Nanobody substitutions against an ArnR1-like winged helix-turn-helix protein

The target is an ArnR1-like winged helix-turn-helix domain-containing protein from Methanosarcinaceae, possibly a single domain of it.

Target sequence: MLEEDDLDHMIMAKPSERERVKMEHEFMHKAASHPVRRQLIKKIGAFGSTKDEIQQDTDIDDKLFKYHTEYLMNGDLLNLVNGKYFLTEKGLELLSNIN

Starting nanobody (VHH) sequence: EVQLVESGGRLVRTGGSLRLSCAASGDIFSILAMGWFRQAPGKEREVVAEILAAGDGTWHADFVKGRFTISRDNAKNTVYLQMNSLKPEDTAVYYCAAATYDPGGERVIHWGQGTQVTVSS

In silico complex, binder last:
């Protein structure tokens, strides 16, 4: 187990702007690589959707729904506001690139 | 502010076709996406189709897939809904919508007045 001071020293390097852009691009690609996440992004769309609306006519059960929506929210691709899921601006960018 | 004006709703026979139009005006550069929704008597409003302001991204609800097509004319700031193979179940008020973000990052939805589509058997 790393001590707090050792962890601080290991996190010294700050990525360059080019490195940050590359890492973000790789994350966006990985986020869209899973069929359930692609389906969620398409079902949510630009106007938002409730959990029930998203799950209607899909094979996405509660377990898959929770795992993948949390994945997208942790990646700043999805927000939950007043019972509705909305794609962030990054999420909308991802949506525009999915066929 | 964003203003949306729908047109084109009317009475058509089962199997018929109809094209709805939605002209956008005002702060149109704030629009991230536009879409069509519908509401039948006694039912909740439901999304029919969406089109992104950037790129060619579109999405259609499963219940209209293959029958309805959303499209856009950027020169006229107008989105269309081409409705083919109409069924009595498609009878509803159709609403145009536009999604924008306010400065706080919340999604704001702007609605048109609605246009009635009636499909007779």

The target's site spans helix residues K42, E89, L92, L95 and S96, strand residues N79, V81, F86 and L87, and loop residues G45, A46, F47 and T88. Numbering is sequential along each chain, not an antibody scheme.

All structures and outcomes here are computed predictions, unverified by experiment. Each trial modifies the parent sequence, meaning the best design so far, and is compared with it.

Q: What do E50A in CDR2 and R107V in CDR3 do together?

A: Predicted binding is reduced. In the parent sequence, both residues hydrogen-bond to the backbone of target A46, and R107 also bonds to that of L87. E50 rests against target G45 and F47, and R107 against F86. Alanine and valine side chains cannot make those bonds, a plausible cost, but the variant cannot be placed reliably on the target.

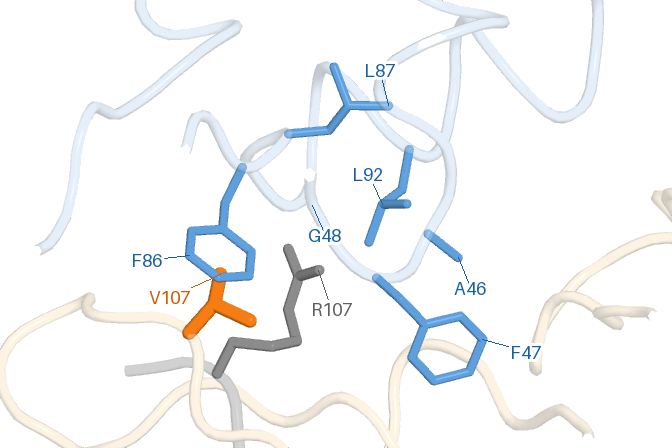
R107V near target A46, F86 and L87, with the old side chain gray, the new one orange and target residues blue. Here and below, any dashes link polar atoms that lie close in one sampled model; the text follows the consensus of the predictions, so the two can differ.

Q: How do M34I in CDR1 and W59Q in CDR2 fare?

A: Predicted binding is greatly improved, and both substitutions enter the parent sequence. Binder position 34 only grazes target F47, before and after. W59 lies against target K42, whereas glutamine hydrogen-bonds to the K42 backbone and to target N99. Binder E106 also gains contact with target F86. An amide may suit these polar partners better than a bulky ring, though neither substitution is tested alone.

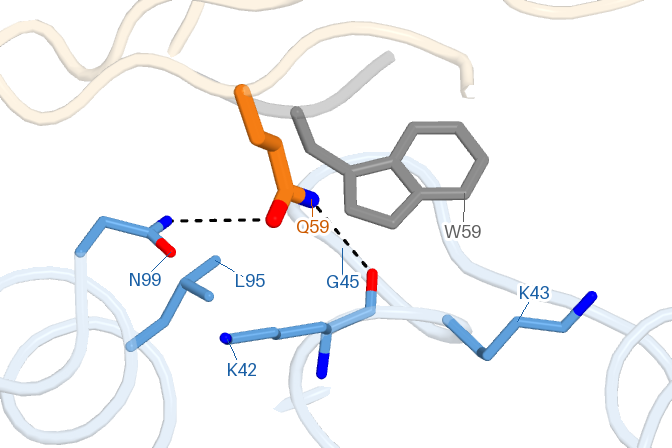
W59Q beside target K42, L95 and N99.

Q: What happens with Q59S?

A: The variant is predicted to bind worse. Serine loses the hydrogen bonds to target K42 and N99 without finding a lasting partner, and binder E106 leaves target F86. Although polar, serine is probably too short to span the gap.

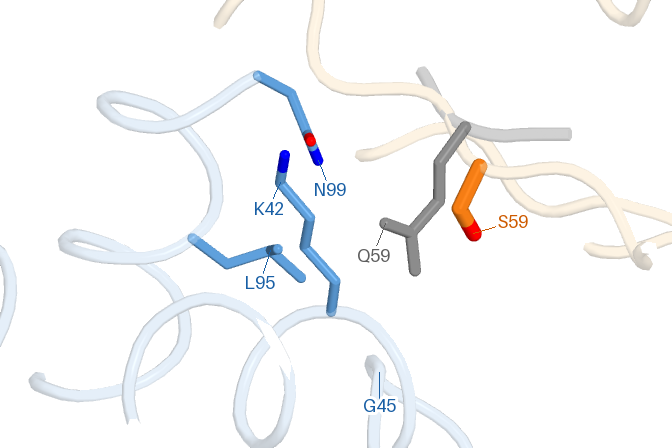
Q59S beside target K42 and N99.

Q: What is the effect of L52N in CDR2?

A: It is predicted to weaken binding. Leucine sits against target L95 and S96, while asparagine only brushes S96. Binder Q59 loses its bond to the target K42 backbone, and binder E106 loses target V81 and F86. This stretch of helix appears to prefer a hydrophobic partner.

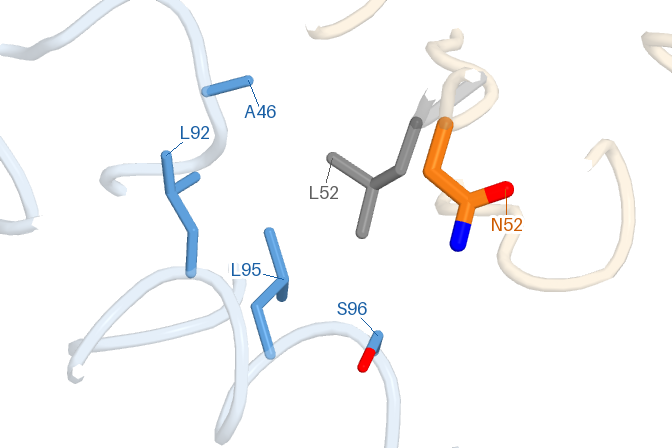
L52N with target L92, L95 and S96.

Q: What does L32I in CDR1 do?

A: Predicted binding is essentially unchanged, and the parent sequence keeps leucine. Either isomer makes only glancing contact with target L92. Elsewhere, binder A33 gains target F47, Q59 exchanges its hydrogen bond to target K42 for packing, and E106 loses target V81 and F86. These shifts may offset one another.

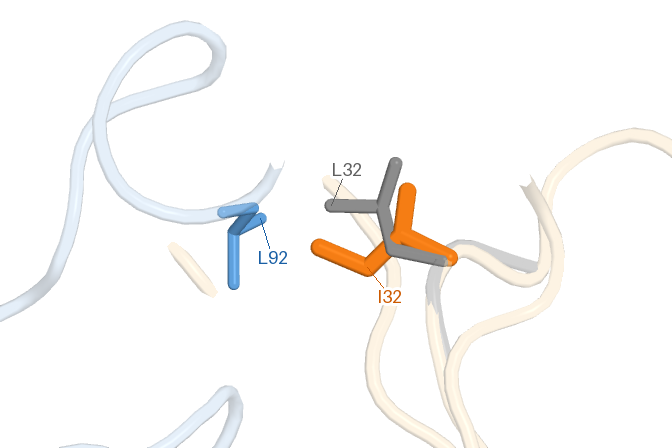
L32I next to target L92.

Q: How does R107T in CDR3 fare?

A: It is predicted to strengthen binding and is carried forward. Threonine keeps contact with target F86 but gives up arginine's backbone bonds to target A46 and L87. Binder Y101 now bonds to the L87 backbone, while binder A33 and Q59 settle against target F47 and K42, respectively. The Q59 bond to target N99 and the E106 contact with F86 disappear. The smaller residue may let neighboring side chains fit more closely.

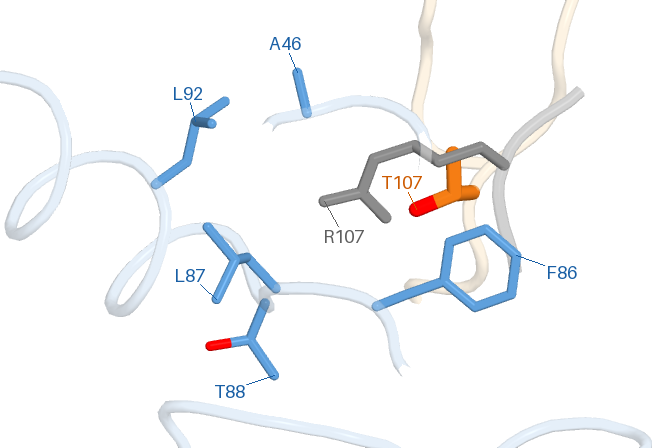
R107T among target A46, F86, L87 and T88.

Q: What follows from E50Q and Q59Y, both in CDR2?

A: Predicted binding is greatly reduced. Q50 retains the backbone bond to target A46 and contact with F47, but loses G45. Y59 leaves target K42 to lie against L95 and bond to its backbone. Binder Y101 loses its backbone bond to target T88. The large ring may fit poorly, but its effect cannot be separated from the loss of charge at position 50.

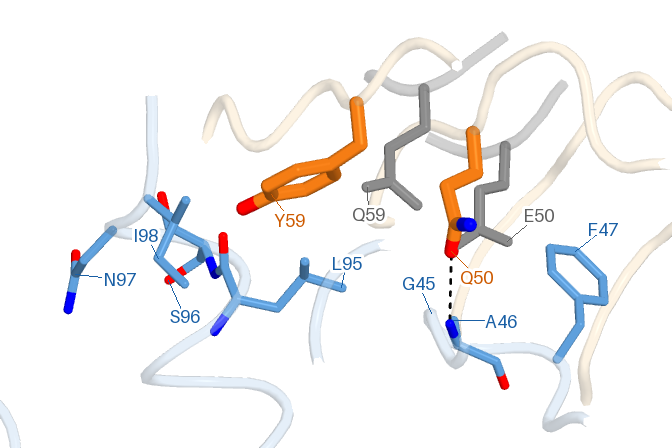
E50Q and Q59Y with target G45, A46, F47 and L95.

Q: What about Q59D in CDR2 with T107I in CDR3?

A: This pair is predicted to bind far worse. Aspartate is shorter than glutamine and cannot donate its hydrogen bond, and it scarcely reaches target K42. I107 still meets target F86, but binder Y101 loses its bond to target L87. Binder D62 also comes near target D57, where the negative charges may repel.

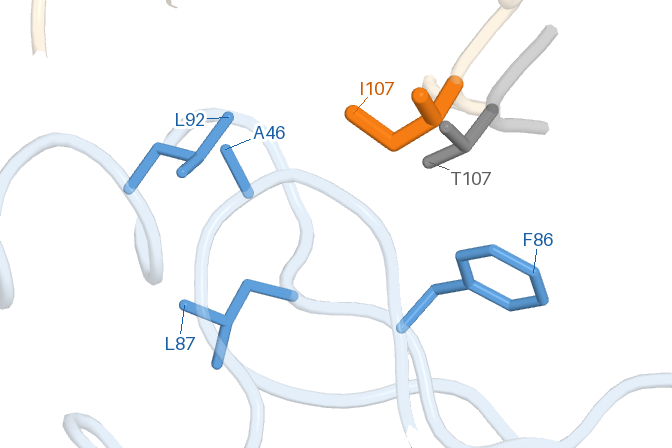
T107I, one of the paired substitutions, near target F86 and L87.

Q: What does T107I do alone?

A: Predicted binding is reduced. Both side chains lie against target F86, so the contacts do not explain the drop. The larger loss in the previous trial suggests that Q59D adds a cost there.

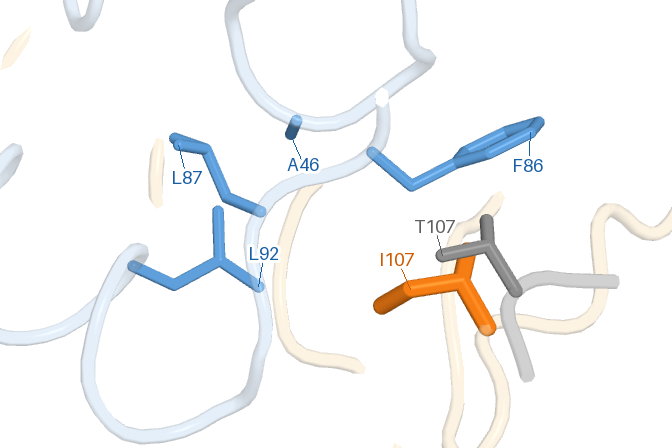
T107I with target A46, F86, L87 and L92.

Q: How do E50M in CDR2 and Y101N in CDR3 fare?

A: Together they are predicted to weaken binding greatly. Methionine contacts target A46, F47 and L95 but lacks glutamate's bond to the A46 backbone. Y101 bonds to the backbone of target L87, T88 and E89, whereas the shorter asparagine holds no stable contact. Binder A33 and L52 lose target F47 and L95, respectively, and Q59 loses its bond to target K42. New hydrophobic contact apparently cannot make up for these losses.

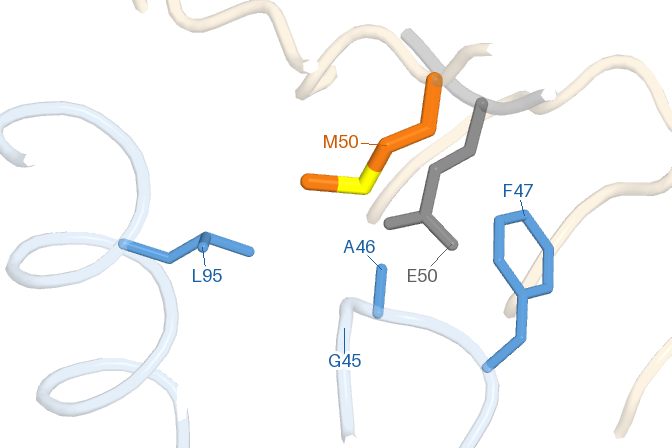
E50M near target G45, A46, F47 and L95.

Q: What happens with L32Y and G35D, both in CDR1?

A: Predicted binding is sharply reduced. In the parent sequence, L32 rests on target L92 and G35 skims target F47. The variant has no dependable modelled arrangement, so its contacts are unknown. Tyrosine's bulk, a charge beside F47, or both could be responsible.

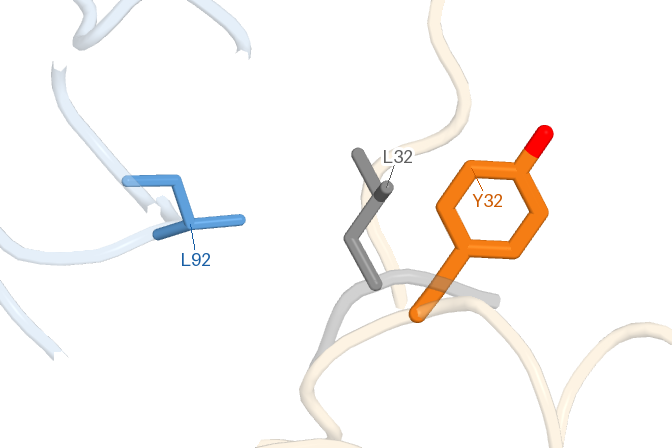
L32Y near target L92, with the variant overlaid on the parent sequence's pose.

Q: What is the effect of I109R in CDR3?

A: The variant is predicted to bind much worse. Like isoleucine, arginine contacts target F47, and it adds backbone bonds to target F47 and G48, while binder E106 regains target F86. However, its positive charge lies near target K84. Repulsion and the cost of burying a charge probably outweigh the new bonds.

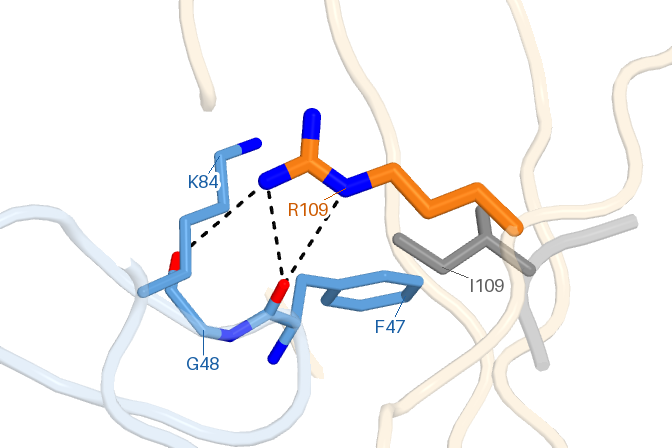
I109R with target F47, G48 and K84.

Q: What do I34V in CDR1 and E50D in CDR2 do?

A: They are predicted to weaken binding. Position 34 stays at the fringe of target F47. D50 keeps glutamate's charge and its F47 contact, but loses target G45 and the A46 backbone bond. This suggests that reach matters at position 50, although I34V may contribute.

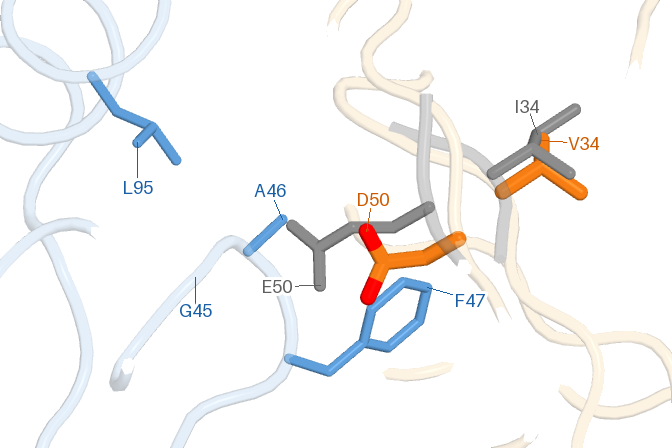
E50D and I34V near target G45, A46 and F47.

Q: What follows from L32T and I34L, both in CDR1?

A: Predicted binding is improved, and both join the parent sequence. T32 contacts target L92 as leucine does, and L34, like isoleucine, hardly meets target F47. Binder Y101 loses its backbone bond to target E89. These contacts do not account for the gain, and neither substitution can be credited alone.

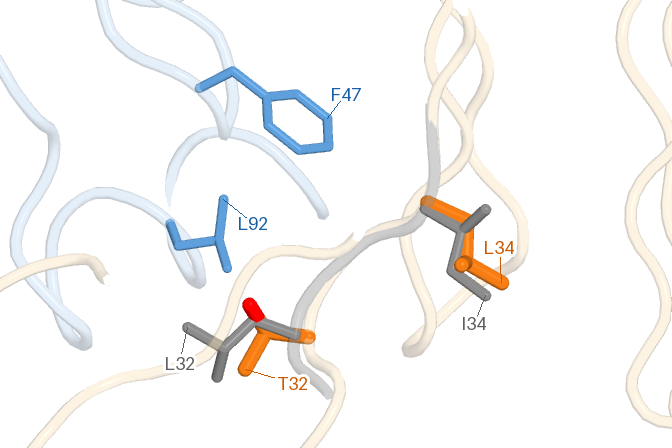
L32T and I34L with target F47 and L92.

Q: What about Q59V in CDR2 with A99Y in CDR3?

A: Predicted binding is greatly reduced, and the nanobody docks differently. V59 contacts target F47 instead of bonding to K42. Binder A99 lies against F47, but Y99 meets target F86 and hydrogen-bonds to K84. Crowding around F47, loss of the K42 bond, or both may drive the shift.

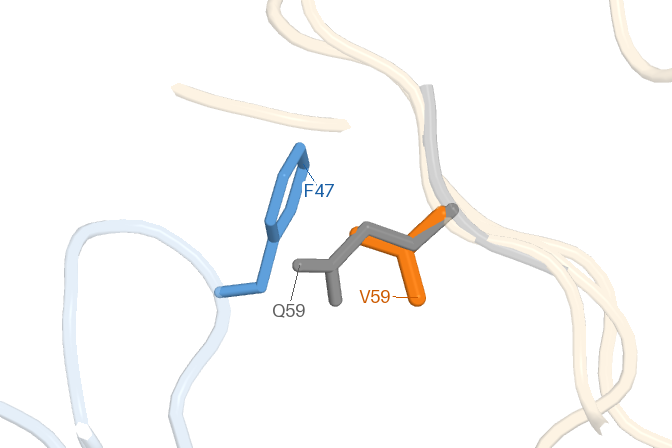
Q59V near target F47, with the previous binder overlaid on the new pose.

Q: How does G35H in CDR1 fare?

A: It is predicted to weaken binding severely. Glycine lightly touches target F47, and the histidine variant has no trustworthy placement. Along with the trial containing G35D, this suggests there is little room for a side chain here.

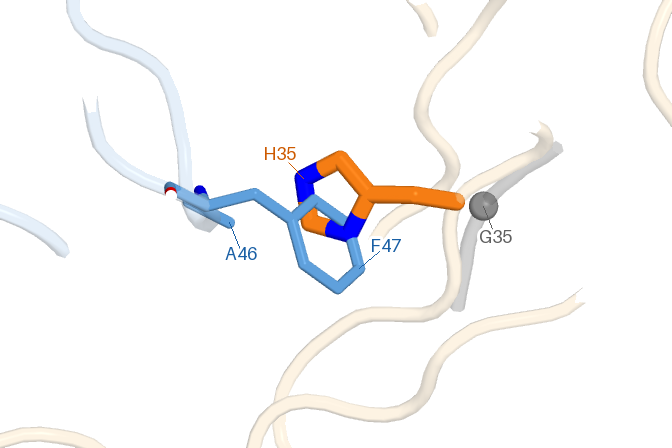
G35H near target A46 and F47, with the variant overlaid on the parent sequence's pose.

Q: What does T107D in CDR3 do?

A: The variant is predicted to bind far worse. Aspartate keeps contact with target F86, but binder Y101 loses its backbone bonds to target L87 and T88. Binder Q59 gains a bond to target N99 and loses its packing against K42. A negative charge beside the F86 ring may be costly and may unsettle Y101.

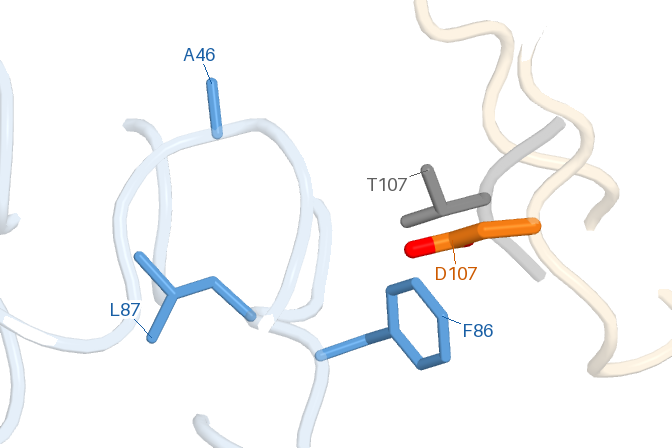
T107D beside target A46, F86 and L87.

The best design overall carries L32T, M34L, W59Q and R107T, and is predicted to bind far better than the starting nanobody.

Final sequence: EVQLVESGGRLVRTGGSLRLSCAASGDIFSITALGWFRQAPGKEREVVAEILAAGDGTQHADFVKGRFTISRDNAKNTVYLQMNSLKPEDTAVYYCAAATYDPGGETVIHWGQGTQVTVSS

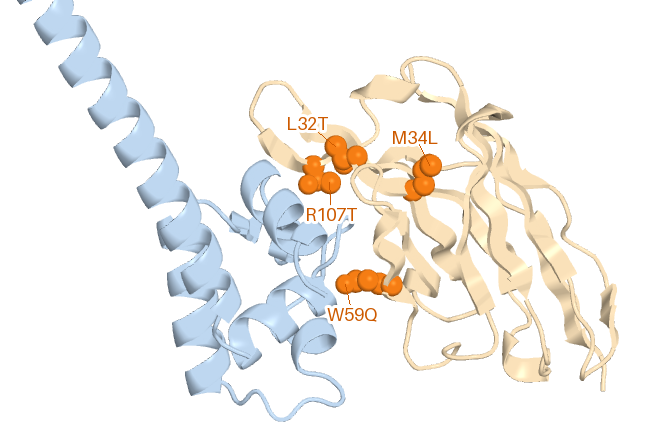
The final complex, with the target pale blue, the binder pale orange and side chains that differ from the start as orange spheres.

The predictions favor a binder that surrounds target F47 with nonpolar side chains, here A33, F37, A97, A99 and I109, with glycine at position 35. Hydrophobic L52 covers target L95 and S96. T32 meets target L92 and is favored in combination with L34.

They also favor side chains long enough to hydrogen-bond to the target's backbone: binder E50 to A46, Q59 to K42, and Y101 to L87 and T88. At binder position 107, beside target F86, small, neutral, polar threonine does best among the residues tried.

For predicted binding, the things to avoid in the binder are added bulk at 35, a polar replacement at 52, a short side chain at 59, isoleucine or aspartate at 107, and a positive charge at 109 near target K84. Shortening binder E50 or Y101 and enlarging A99 also look unfavorable, though that evidence comes only from paired substitutions.